# Tracing substitutions in a nanobody against a Streptomyces zinc-finger protein

The target was a zinc-finger domain-containing protein from Streptomyces: MPCTRYRTAITAHIEGDPLPQGVTEEELVTHLTACPDCTRWSKRLRALREATDDLLRRRRSGAPAKPV

The starting nanobody, numbered sequentially along its chain, was: QVQLQESGGGLVQAGGSLRLSCAASGGTSDIEAMAWFRQAPGKAREFAAGIGILFGRTDYEDSVKGRFTISRDNAKNTMYLQMNSLKPEDTAVYYCAAGDKYYYHPGSRESDYAYWGKGTQVTVSS

Computed backbone of the complex, before any changes:
């Protein structure tokens, strides 16, 4: 399935890594435009990354550990 | 529900500069492209500049290339339009627009954008 290849590429890009060999930015955009499942998956991954970055920023700012 | 708020418009002399801002709020993770459109008096609203969110690709209407620069601050969900060497022909209401479709280069049609701001007036005097 080509979806797995593009999801790997989306993950790499969101992490700041180069795209895998054989996947161009234009191909990735074309797939996302044509594939609602991969579009939804990409949006969920970006939202998770944003939440993780926000959590890590709080820890670096010295925010107290949360009680149990 | 994405909401867009423009700011930075005003009156400026020909040859001057302005910087427009468009702040996005509400559901912003769904935005995949943003653009500035403008409507001069008595004319149809037309594309001026656009930026894709995923890869940051930009596009410009020919009459503004080299004078206008579109950019975006991802952390603030804010798009900017730096307008230099302004001419009286740039006088228009400038609208911020946002869309949820992926493009390699941002789309230039109004139908490519689902969300719109109220507009900000730019007036360039001779």
């Amino acid at each position: 399935m080509p979806c797995t290849r593009y999801r790997t590429a989306i993950t790499a890009h969101i992490e700041g890594d180069p795209l895998p060999q054989g996947v161009t930015e234009e191909e990735l955009v074309t797939h996302l435009t044509a594939c609602p499942d991969c579009t939804r998956w990409s949006k969920r991954l970006r939202a998770l990354r944003e939440a993780t970055d926000d959590l890590l920023r709080r820890r670096r700012s010295g925010a107290p550990a949360k009680p149990v | 529900q994405v909401q867009l708020q423009e700011s930075g418009g005003g009156l400026v002399q020909a040859g001057g500069s302005l910087r427009l801002s468009c702040a996005a709020s509400g559901g912003t993770s769904d935005i995949e492209a943003m653009a500035w459109f403008r409507q001069a008096p008595g004319k149809a609203r037309e594309f001026a500049a656009g930026i894709g969110i995923l890869f940051g690709r930009t596009d410009y209407e020919d009459s503004v290339k080299g004078r206008f620069t579109i950019s975006r601050d991802n952390a603030k969900n804010t798009m900017y339009l730096q307008m230099n060497s302004l001419k009286p022909e740039d006088t228009a209401v400038y609208y911020c627009a946002a869309g949820d479709k992926y493009y390699y280069h941002p789309g230039s049609r109004e139908s490519d954008y689902a969300y719109w701001g109220k507009g900000t007036q730019v007036t360039v005097s001779s």

All structures and binding outcomes described here were predicted computationally, not measured.

## 1. L54T and R57K

Together, the CDR2 substitutions L54T and R57K were predicted to weaken binding. Leu54 had rested against the target's His13, while Arg57 formed a salt bridge with its Glu25. The mutant could not be placed reliably, but threonine's smaller nonpolar surface or lysine's different hydrogen-bonding geometry may have mattered. The starting design remained the current lead.

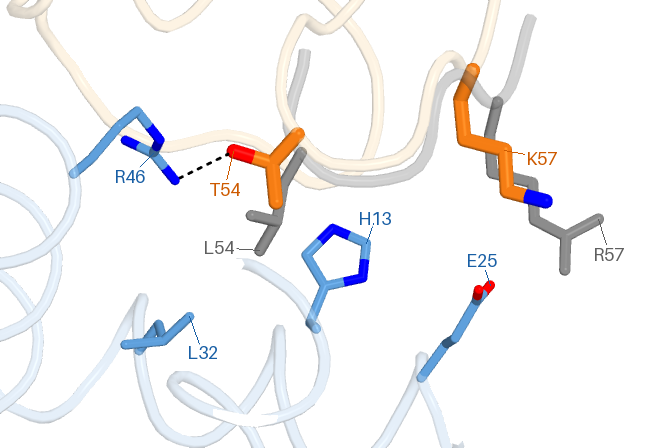
L54T and R57K, with old side chains in gray, new ones in orange, and target residues His13, Glu25, Leu32 and Arg46 in blue. In every panel, a dashed line is a polar contact in that particular model; the text counts only contacts that most of the models share.

## 2. E32Y

The predicted effect of E32Y in CDR1 was negative, and it was set aside. It removed a salt bridge to the target's Arg46, and no dependable model of the complex emerged. In these surroundings, tyrosine apparently could not compensate.

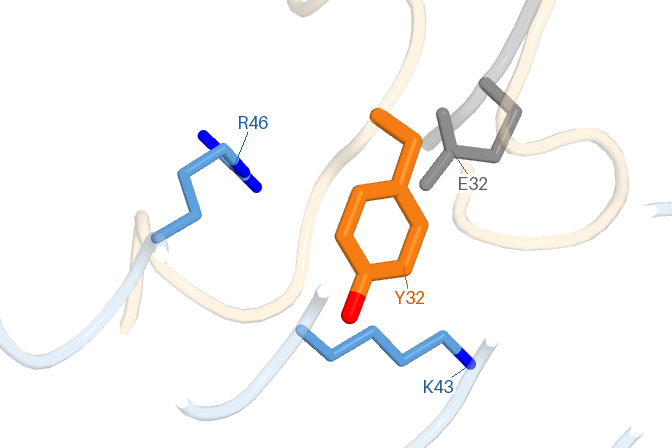
E32Y beside target residues Lys43 and Arg46.

## 3. S29Y and F55A

Combining S29Y in CDR1 with F55A in CDR2 was expected to reduce affinity, and neither was kept. Ser29 had only grazed the target, whereas Phe55 lay against target residues His13, Glu25, Leu28 and Val29. Losing that ring seemed the likelier cause, though the mutant's placement was uncertain and the substitutions were not separated.

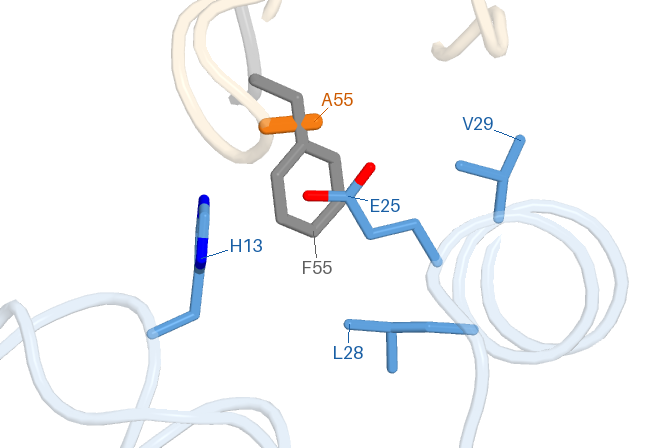
F55A with target residues His13, Glu25, Leu28 and Val29.

## 4. Y102I and Y103R

The CDR3 mutant carrying Y102I and Y103R was predicted to bind better and became the current lead. Tyr102 had contacted the target's Leu32 and Thr39 and hydrogen-bonded to its Thr33 and Arg46. Ile102 gave up those bonds but nestled against Leu32, Thr33 and Thr39, suggesting that a compact hydrophobic side chain suited this patch. Binder position 103 only brushed the target's Val29 before and after, and its share of the gain was unknown.

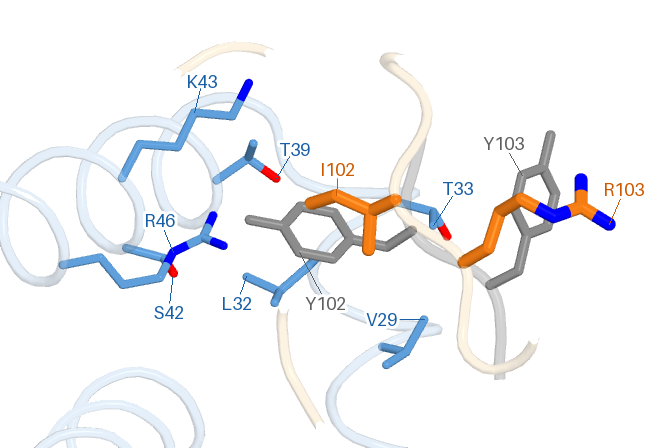
Y102I and Y103R with target residues including Val29, Leu32, Thr33, Thr39 and Arg46.

## 5. E32Y

Repeated on the current lead, E32Y was predicted to strengthen binding and was carried forward. Glu32 had formed salt bridges with the target's Lys43 and Arg46; Tyr32 simply lay against Lys43, whose long hydrocarbon stem can support a ring.

Elsewhere, Ser29 gained a backbone hydrogen bond to target Arg46, Phe55 reached target Leu19, and Leu54 lost its packing against target His13 and Arg46. The reversal from mutant 2 showed that a substitution's value could depend on another loop.

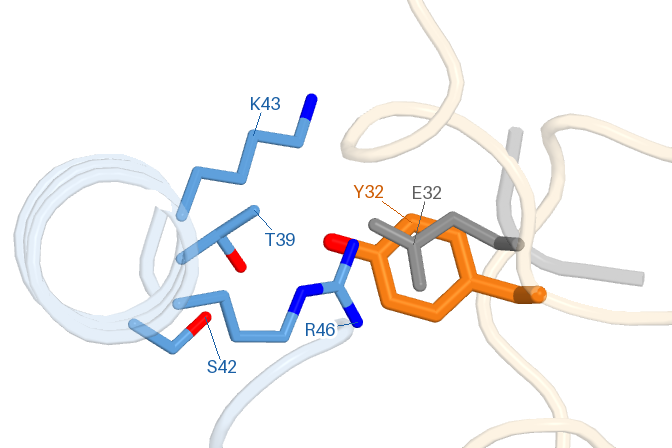
E32Y with target residues Thr39, Ser42, Lys43 and Arg46.

## 6. D30P

D30P in CDR1 was predicted to impair binding severely and was dropped. Asp30 had formed a salt bridge with the target's Lys43. Beyond removing a charge, proline restricts the backbone and lacks an amide hydrogen, so it may have distorted the loop, though no reliable structure was available to confirm this.

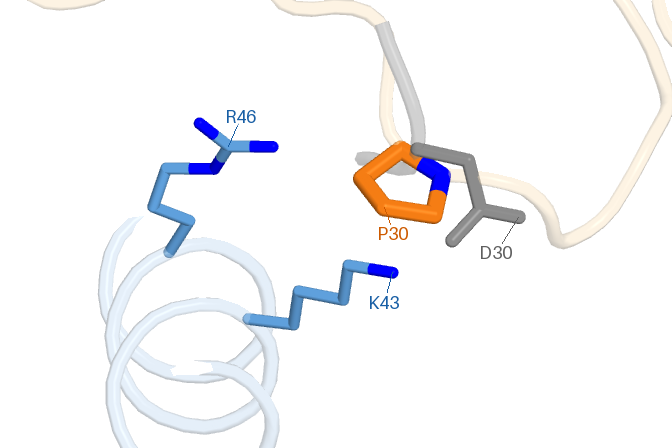
D30P overlaid on the current lead's pose, near target residues Lys43 and Arg46.

## 7. I102Y

The reversion I102Y had a strongly negative predicted effect, so isoleucine stayed. Ile102 had fitted against target residues Leu32, Thr33 and Thr39, whereas the mutant found no convincing binding mode. Like mutant 2, it carried tyrosine at both binder positions 32 and 102, hinting that two large rings were hard to accommodate together.

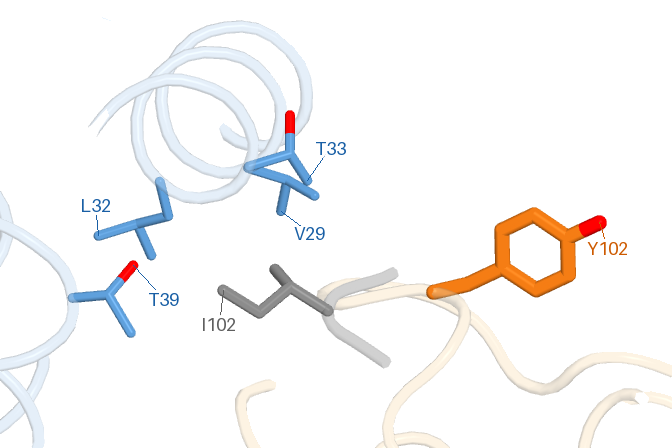
I102Y overlaid on the current lead's pose, with target residues Val29, Leu32, Thr33 and Thr39.

## 8. Y104N

Y104N in CDR3 was predicted to weaken binding and was not retained. Asparagine preserved a hydrogen bond to the target's Glu25 but lost the ring's packing against Glu25, Glu26 and Val29. Phe55 and Ile102 also lost their hold on target Val29 and Thr39, respectively. Tyrosine's broad surface apparently supplied something a hydrogen bond alone could not.

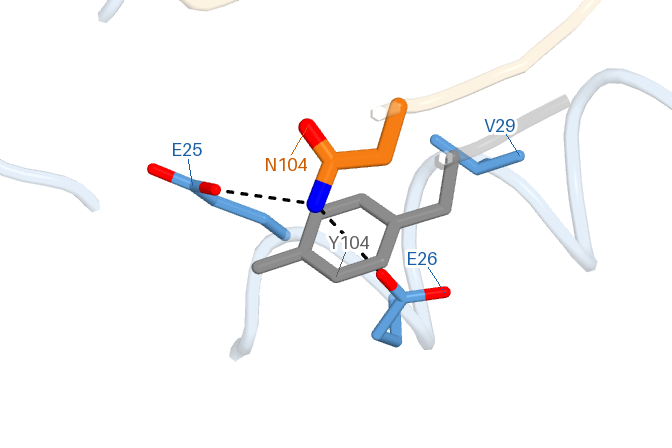
Y104N with target residues Glu25, Glu26 and Val29.

## 9. F55Q

With F55Q, the nanobody was predicted to bind far worse, and the current lead stood. Phe55 had spanned the target's His13, Leu19, Glu25 and Val29. Flexible, polar glutamine was probably a poor match for this partly hydrophobic surface, although its own contacts were unresolved.

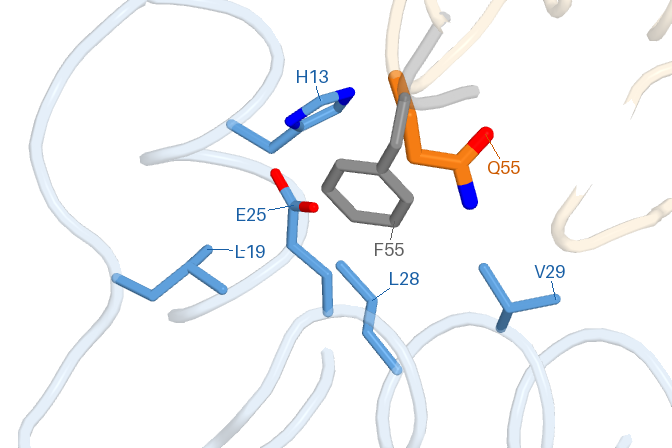
F55Q with target residues His13, Leu19, Glu25, Leu28 and Val29.

## 10. S29K and F55L

Pairing S29K with F55L was expected to reduce affinity sharply, and both were discarded. No trustworthy complex resulted. Leucine, though hydrophobic, may not have covered the patch beneath Phe55. Alternatively, lysine may have been repelled by the target's Arg46, with which Ser29 had shared a backbone hydrogen bond.

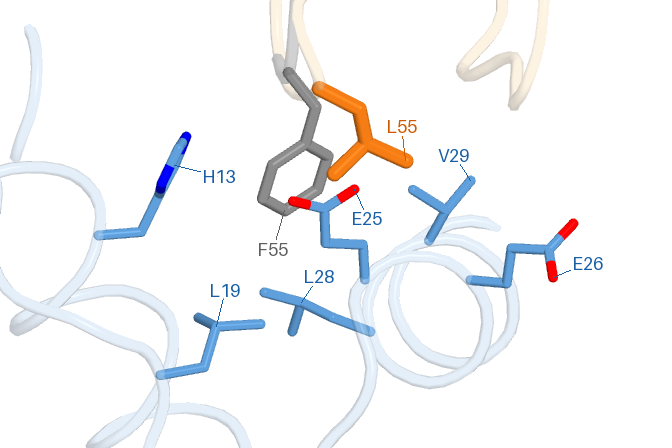
F55L overlaid on the current lead's pose, with target residues including His13, Leu19, Glu25 and Val29.

## 11. L54H

L54H was predicted to weaken binding greatly and was rejected. Leu54 had made a backbone hydrogen bond with the target's His13, which does not by itself explain a side-chain preference. The mutant's orientation was uncertain; perhaps a more polar, rigid ring disturbed how CDR2 sat.

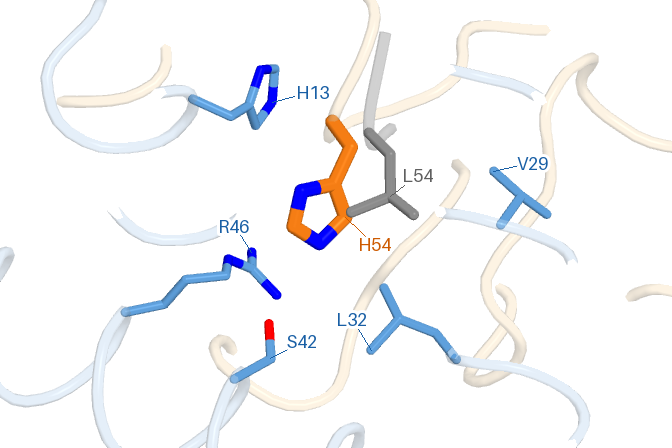
L54H with target residues His13, Val29, Leu32, Ser42 and Arg46.

## 12. I31V

The predicted effect of I31V in CDR1 was neutral, so Ile31 remained. Isoleucine had only skimmed the target's Arg46, while the smaller valine allowed a backbone hydrogen bond to it. That added contact brought no evident advantage.

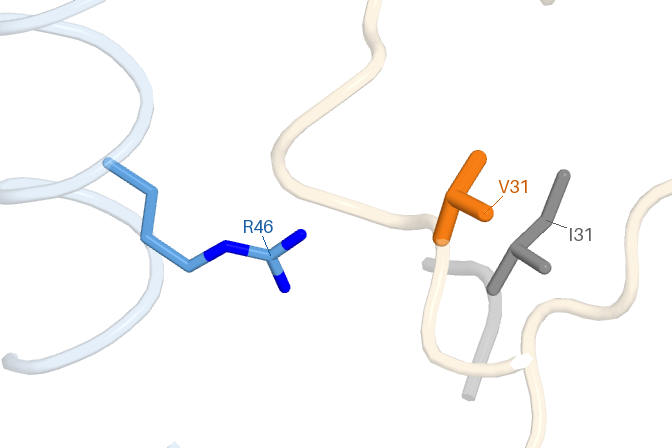
I31V beside target residue Arg46.

## 13. Y32I

Y32I was predicted to impair binding markedly and was not adopted. Tyr32 had leaned on the target's Lys43, and the mutant could not be positioned with confidence. Short, branched isoleucine probably lacked the reach and flat face of the ring.

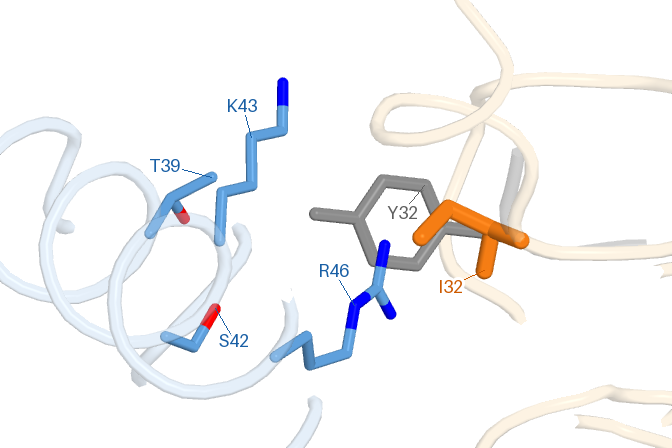
Y32I overlaid on the current lead's pose, with target residues Thr39, Ser42, Lys43 and Arg46.

## 14. F55W and R103L

The mutant with F55W and R103L was predicted to bind much worse and was abandoned. Arg103 had made only glancing contact with the target's Val29, while Phe55 was closely engaged. Tryptophan may have been too bulky, but with two substitutions and no credible complex, the cause stayed open.

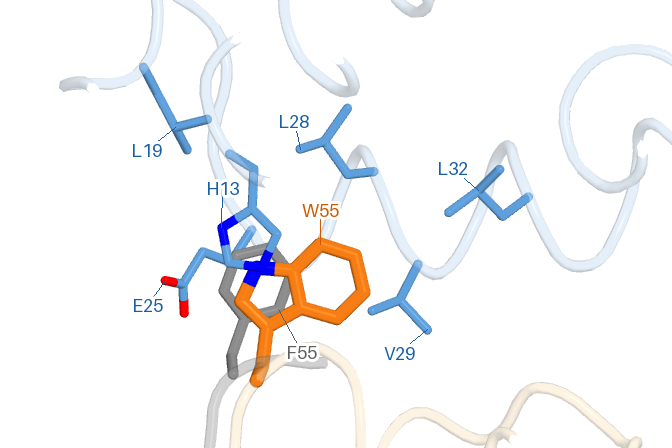
F55W with target residues including His13, Leu19, Glu25 and Val29.

## 15. I53D and F55L

For I53D with F55L, both in CDR2, the predicted effect was strongly negative, leaving the current lead unchanged. Ile53 had sat at the fringe of the target's Arg46, but placing an acid there yielded no well-defined complex. Leu55, shared with mutant 10, was a plausible cause, though never tested alone.

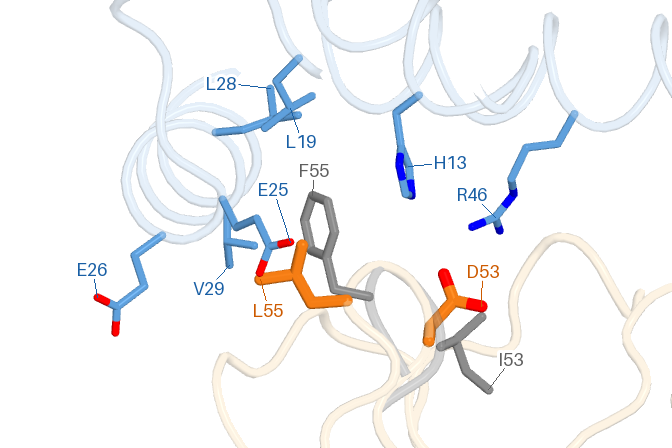
I53D and F55L overlaid on the current lead's pose, with target residues including His13, Leu19, Val29 and Arg46.

## 16. S29T and Y32M

S29T and Y32M together were expected to reduce affinity, and neither was kept. Thr29 retained the backbone hydrogen bond to target Arg46 and added contact with Ala47, while Met32 still lay against target Lys43. These contacts did not explain the loss, although flexible methionine may have replaced the ring imperfectly.

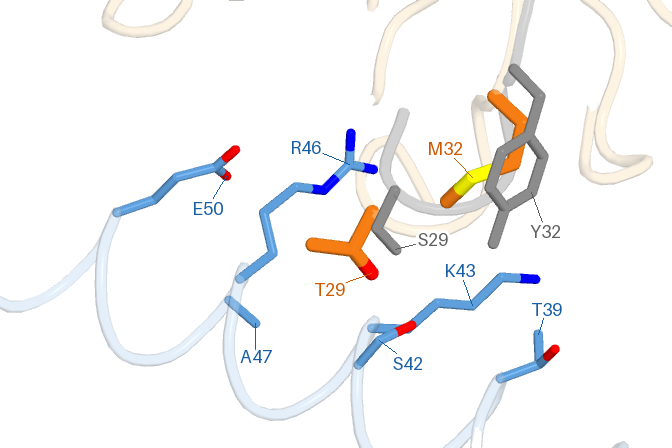
S29T and Y32M with target residues including Lys43, Arg46, Ala47 and Glu50.

## 17. D30R and K101N

D30R in CDR1 with K101N in CDR3 was predicted to improve binding, and this mutant became the current lead. Asp30's salt bridge to the target's Lys43 disappeared, and neither new residue made a lasting target contact. Instead, Ser29 gained packing and hydrogen bonds, including a backbone one, with target Glu50. A shift in CDR1 may have explained the gain, which could not be assigned to either substitution alone.

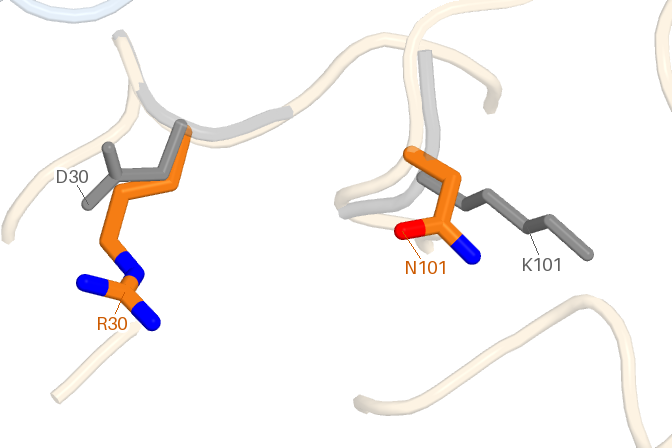
D30R and K101N, with the previous binder overlaid on the new pose and no target residue close enough to show.

## 18. A114D

A114D in CDR3 was expected to enhance affinity and was kept. Neither alanine nor aspartate touched the target consistently, so the contacts offered no explanation. An indirect effect on loop shape or overall charge was possible.

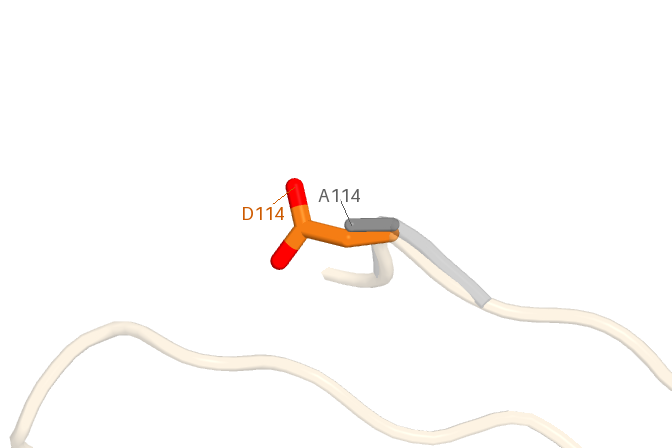
A114D, with no target residue close enough to show.

## The final design and what the target favors

Mutant 18 was the best design overall, predicted to bind far better than the start. It carried D30R, E32Y, K101N, Y102I, Y103R and A114D, and its interface was modelled with confidence.

Final sequence: QVQLQESGGGLVQAGGSLRLSCAASGGTSRIYAMAWFRQAPGKAREFAAGIGILFGRTDYEDSVKGRFTISRDNAKNTMYLQMNSLKPEDTAVYYCAAGDNIRYHPGSRESDYDYWGKGTQVTVSS

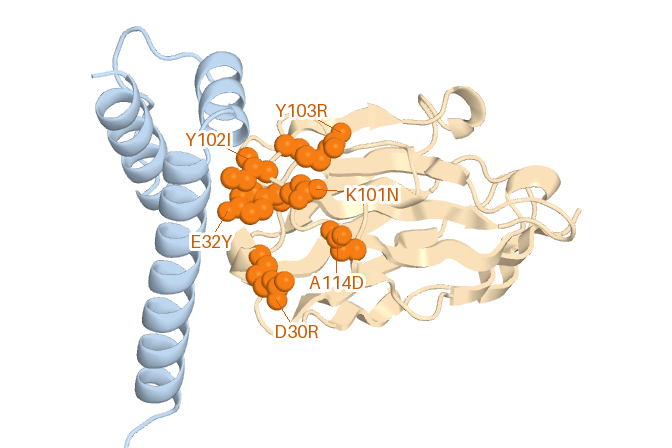
The final complex, with the target in pale blue, the binder in pale orange, and side chains that differ from the start as orange spheres.

In CDR2, the predictions favored phenylalanine at 55, covering target His13, Leu19, Glu25, Leu28 and Val29, and leucine at 54, beside target Ile10 and His13. In CDR3, they favored compact, hydrophobic Ile102 against target Leu32, Thr33, Thr39 and Lys43, and a tyrosine at 104 that both hydrogen-bonded to target Glu25 and lay across Glu25, Glu26 and Val29. The binder's Asp100 added a backbone hydrogen bond to target Lys43.

In CDR1, they favored aromatic Tyr32 against target Lys43 and Arg46, provided Ile102 was present. The binder's Thr28, Ser29 and Ile31 tied this loop to target Arg46 and Glu50 through hydrogen bonds, many involving the backbone. The original CDR1 salt bridges were dispensable, and Asp114 helped without steady contact.

The predictions argued against replacing Phe55, putting polar residues at 54, introducing proline at 30, swapping the rings at 32 or 104 for smaller side chains, and pairing tyrosines at 32 and 102.